# A nanobody against a CPCC domain protein, swap by swap

The surface covered by this nanobody was mostly loops, with a few helical residues, and it mixed acidic side chains with hydrophobic patches. It belonged to a cysteine-rich CPCC domain-containing protein from Flavobacteriales.

Target: MDKNNHTSTSQCICCGYFSLEQKGAAEICTVCFWEDDGETDLDVISNPNVMTLREGRDNFLKFGAHDKQYIKDVVKNPETIFKKGNLPTY

Starting nanobody: EVQLVESGGGLVQPGRSLTLSCAASGFTVSSNRMGWYRQAPGKQRELVAAILGDRTSNADSVKGRFTISRDNAKNSIYLQMNSLRPEDTALYYCAAVVASLPAEPYWGQGTQVTVSS

Every structure and binding outcome here was computed, and none came from experiment. Numbering is sequential along each chain rather than by antibody convention, and residues are the nanobody's unless assigned to the target.

At the start, R33 in CDR1 formed a salt bridge with target E35, which also hydrogen-bonded to framework Y37. CDR2 lay against target N47, P48, V50 and D67, while CDR3 covered target I28, F33 and Y70. This sequence was the current lead until another outranked it.

## L52G + A103D

Predicted affinity decreased sharply. L52 in CDR2 had rested against target V50 and D67, and A103 in CDR3 against target I28, T30 and F33. No reliable complex emerged. Glycine removed a packing side chain and aspartate brought charge to a largely nonpolar patch, so either could have been responsible.

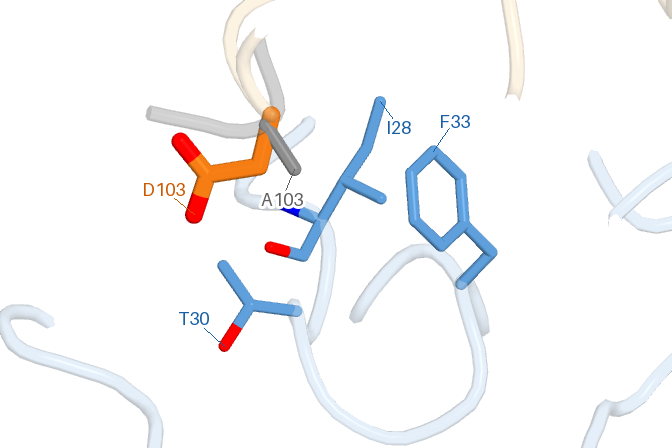
A103D is overlaid on the lead's pose, with the old side chain gray, the new one orange, and target I28, T30 and F33 blue. Dashes in these pictures mark polar contacts in a single prediction; some don't hold up in repeat predictions, and the text doesn't count them.

## R55W + A103I

This design ranked far worse than the current lead and could not be placed with confidence. Tryptophan could not reproduce the salt bridge from R55 in CDR2 to target E55. Isoleucine kept position 103 nonpolar but may have been too bulky.

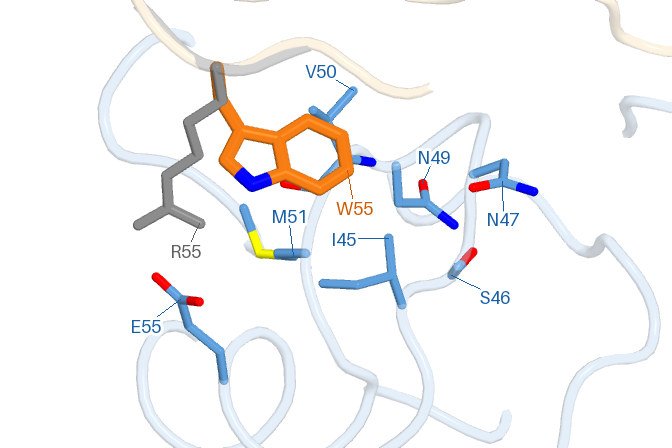
R55W is overlaid on the lead's pose near target V50, M51 and E55.

## A99T + P105R

These CDR3 swaps were predicted to be harmless, but brought no gain and were not kept. T99 added a hydrogen bond to target D73, which alanine had simply touched. R105 exchanged proline's contact with target I28 for bonds to target E35 and the A26 backbone. Losses elsewhere, including Y37's bond to target E35, may have cancelled the benefit.

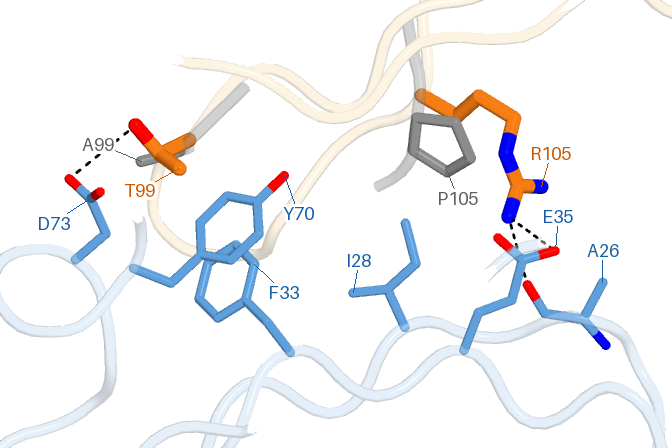
A99T + P105R is shown with target A26, I28, E35, Y70 and D73.

## R33D + R55L

A much weaker binder was expected from this pair, and its pose was uncertain. Besides pairing with target E35, R33 had hydrogen-bonded to target N49, H66 and nearby backbone. Aspartate probably repelled the glutamate, while leucine removed the charge facing target E55.

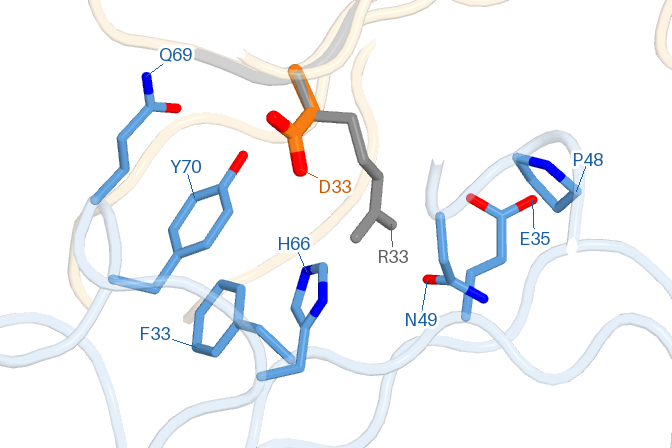
R33D is overlaid on the lead's pose among target E35, N49, H66 and Y70.

## L52K + G53L

Predicted affinity decreased with these CDR2 swaps. K52 kept leucine's partners, formed a salt bridge with target D67 and hydrogen-bonded to target H66, while L53 made little contact. However, R33 lost its bonds to target H66 and F33, suggesting that the new interactions came at the expense of existing ones.

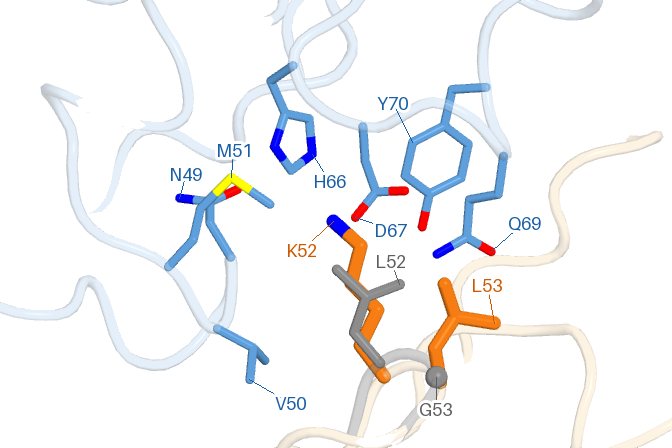
L52K + G53L is shown with target V50, H66, D67 and Q69.

## S31T + N58Y

The design ranked level with the current lead, which stayed in place. In CDR1, T31 only grazed target Q69, as serine had. In CDR2, Y58 gained a hydrogen bond to target N47, but through its backbone rather than its new ring.

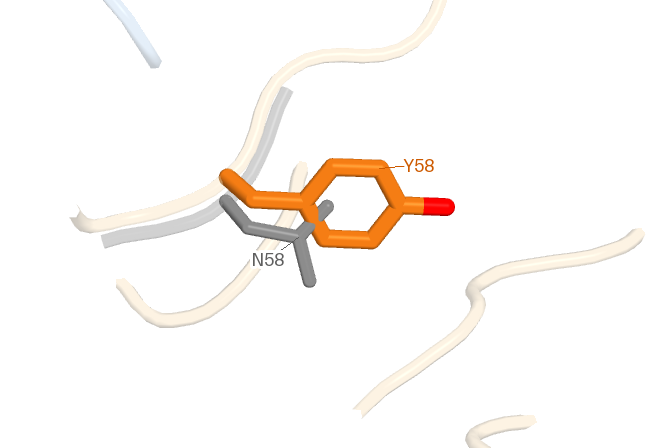
N58Y is shown with no target residue close enough to draw.

## A50F + A99V

This combination was predicted to be very harmful. A50 in CDR2 had sat against target P48, and A99 against target D73. No dependable pose remained, but a phenyl ring plausibly overfilled a space suited to a methyl group.

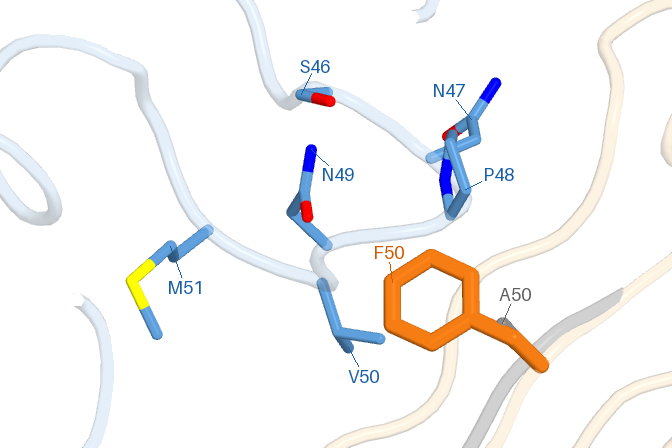
A50F is overlaid on the lead's pose beside target N47, P48 and V50.

## S31A + A50S

Predicted affinity decreased steeply, and the binding mode was unresolved. S31 had hardly reached the target, so suspicion fell on position 50, where a hydroxyl may have suited target P48 poorly. Neither swap was tested alone.

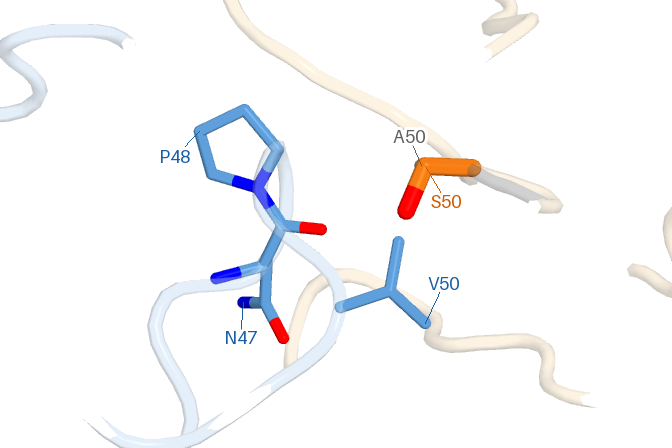
A50S is overlaid on the lead's pose beside target N47, P48 and V50.

## S57W + E104K

This design was expected to be a weaker binder. In CDR2, S57 had hydrogen-bonded to the backbone of target N47. Tryptophan still bonded to that residue, but A50 lost target P48 and Y37 lost its bond to target E35, perhaps because the ring shifted the nanobody. Position 104 in CDR3 remained peripheral.

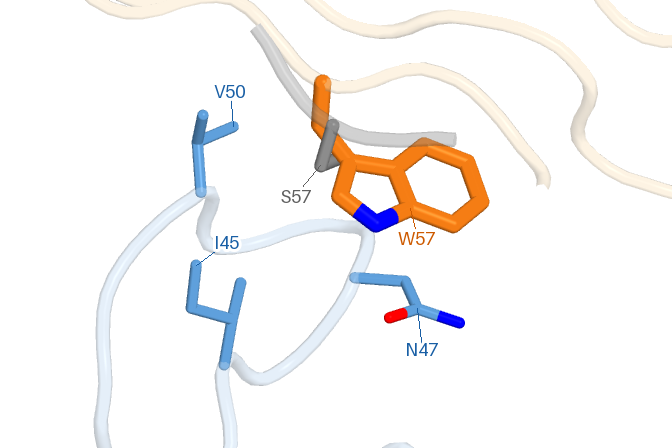
S57W is shown with target I45, N47 and V50.

## S30Y + E104F

Predicted affinity was essentially unchanged, and the swaps were dropped. Before and after, position 30 in CDR1 only skimmed target Q69, and position 104 target I28. Aromatic rings generally offer little without a surface to lie against.

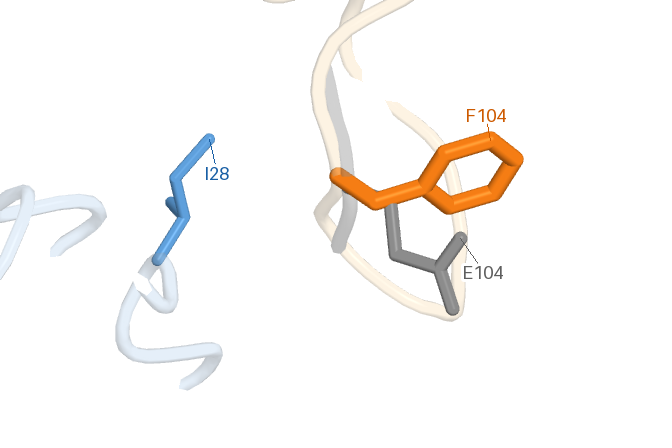
E104F is shown with target I28.

## L52Q + A103N

The pair ranked far worse and yielded no trustworthy complex. Both swaps put polar amides where nonpolar side chains had met the target, at its V50 and its I28/F33 patch. Burying amides without hydrogen-bond partners may have been the cost.

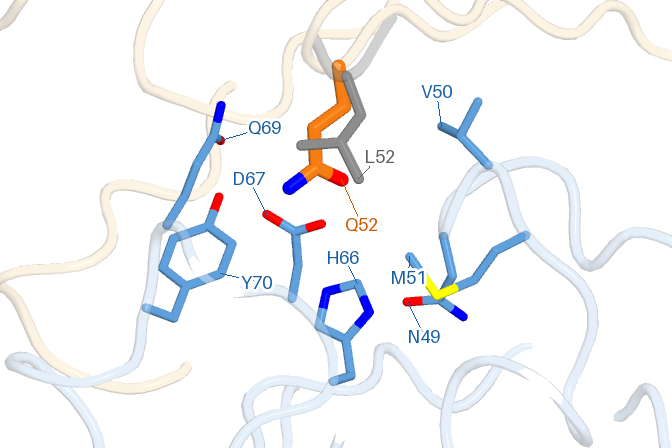
L52Q is overlaid on the lead's pose near target V50, H66 and D67.

## L52M + P105F

These swaps were predicted to be harmful. Both were nonpolar but changed the shapes offered to target V50 and I28, respectively. With the pose in doubt, contacts could not explain the result.

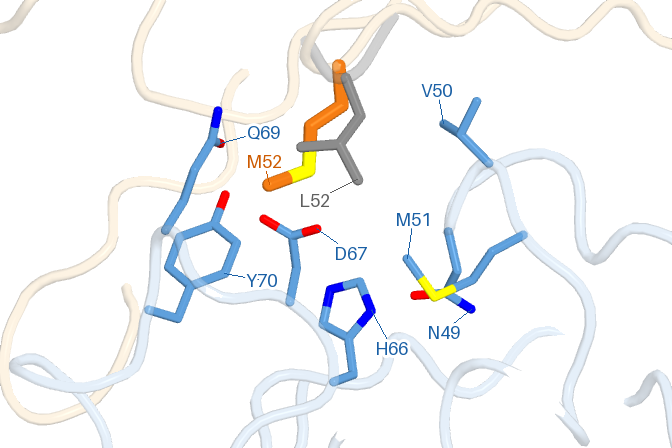
L52M is overlaid on the lead's pose near target V50, D67 and Y70.

## G53H + N58E

Predicted affinity increased, and this design became the current lead. Glycine had offered no side chain, whereas H53 lay against target D67 and hydrogen-bonded to it. The S31 backbone also bonded to target Q69, and framework W107 reached target A26. E58 stayed at the fringe of target N47, so histidine seemed the likelier contributor, though it was not isolated.

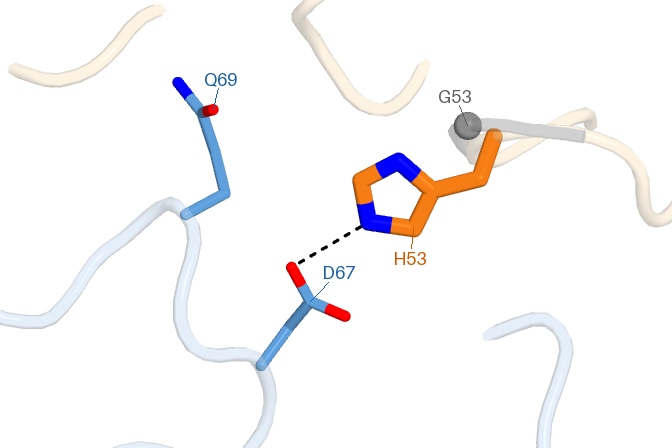
G53H is shown with target D67 and Q69.

## V97W + A103V

Against the new lead, these CDR3 swaps ranked far worse. W97 kept valine's contacts with target I28 and F33 but lost its packing against target Y70, while V103 kept alanine's partners. P105 and W107 came away from target I28 and A26, as though the extra bulk had propped the loop up.

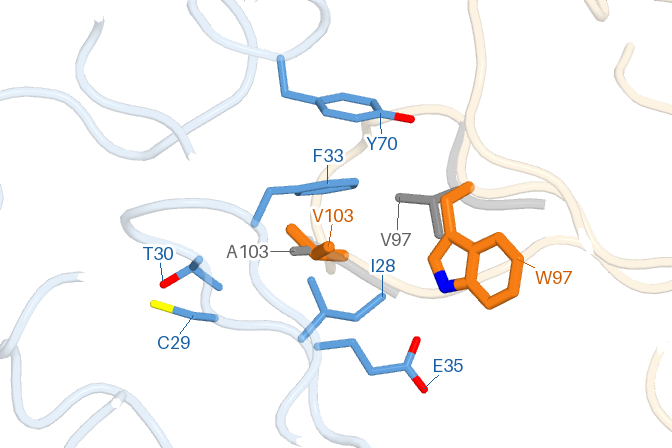
V97W + A103V is shown with target I28, T30, F33 and Y70.

## L52Y + S57G

The result was expected to be a much weaker binder. Y52 added a hydrogen bond to target D67 just as H53 lost its own, so tyrosine may merely have displaced its neighbor. Glycine also gave up serine's hold on target N47.

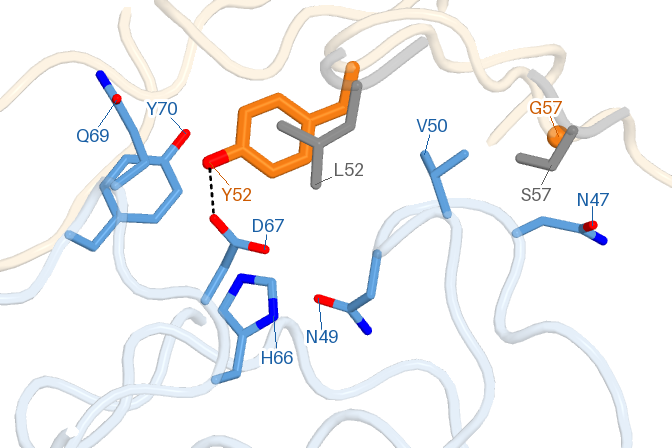
L52Y + S57G is shown with target N47, V50, D67 and Q69.

## I51F + E58L

Predicted affinity decreased greatly, and no convincing pose was found. These CDR2 residues had only brushed target V50 and N47, so their contacts did not explain the drop. A larger residue at 51 might have disturbed the nanobody's own packing.

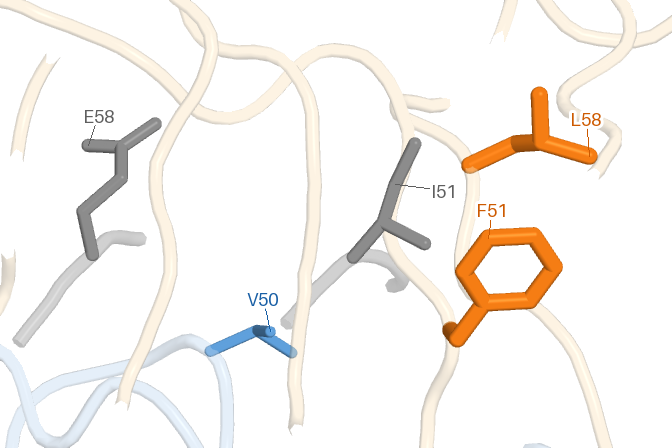
I51F + E58L is shown with target V50.

## S31L + L101F

Together these swaps were predicted to be strongly harmful. S31 had bonded to target Q69 through its backbone, and L101 in CDR3 had scarcely met target F33 and D73. Crowding was possible, but the complex was too uncertain to show a cause.

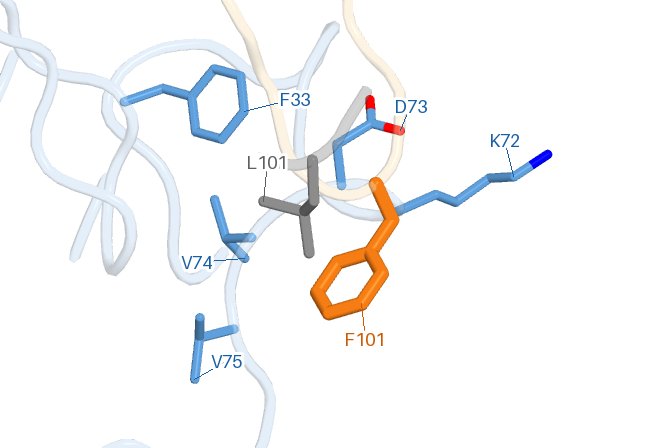
L101F is overlaid on the lead's pose near target F33, K72 and D73.

## V97P + A103G

This design ranked better and became the current lead. P97 kept valine's packing against target I28, F33 and Y70, although the backbone bond to target Y70 disappeared. G103 traded alanine's side-chain contacts for a backbone-to-backbone hydrogen bond with target I28, probably by approaching more closely. In CDR1, S30 replaced S31 in bonding to target Q69, and N32 bonded to target Y70. The two swaps' contributions could not be separated.

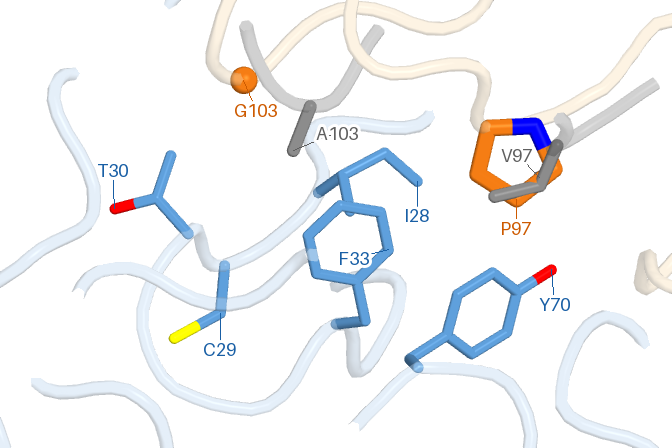
V97P + A103G is shown with target I28, T30, F33 and Y70.

## The best-ranked design

The best design overall carried G53H + N58E + V97P + A103G and ranked far better than the start.

Final nanobody: EVQLVESGGGLVQPGRSLTLSCAASGFTVSSNRMGWYRQAPGKQRELVAAILHDRTSEADSVKGRFTISRDNAKNSIYLQMNSLRPEDTALYYCAAPVASLPGEPYWGQGTQVTVSS

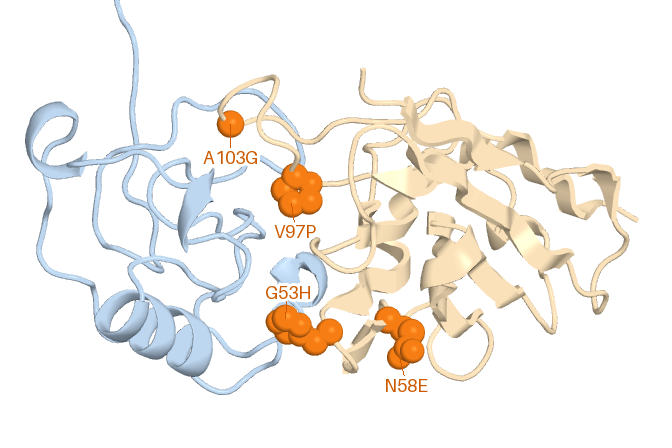
The whole final complex shows the target in pale blue and the nanobody in pale orange, with side chains changed from the start as orange spheres.

## What this target wanted from a binder

The predictions favored designs that met the target's acids with positive charges or hydrogen-bond donors: R33 and Y37 at target E35, R55 at target E55, and H53 at target D67. They also favored compact packing, with L47 and A50 against target P48, L52 against target V50, and a small polar S57 at target N47. Over the target's I28/F33 patch, proline at 97 with glycine at 103 ranked best.

Because the swaps came in pairs, cautions about single positions remained inferences. Every design that replaced A50, L52, R55 or S57, reversed the charge at 33, or enlarged 97 or 103 ranked worse, whereas peripheral positions 30 and 104 accepted aromatic rings without benefit. Overall, the predictions favored avoiding bulk at snug positions and adding hydrogen bonds where they left the network around R33 and Y37 intact.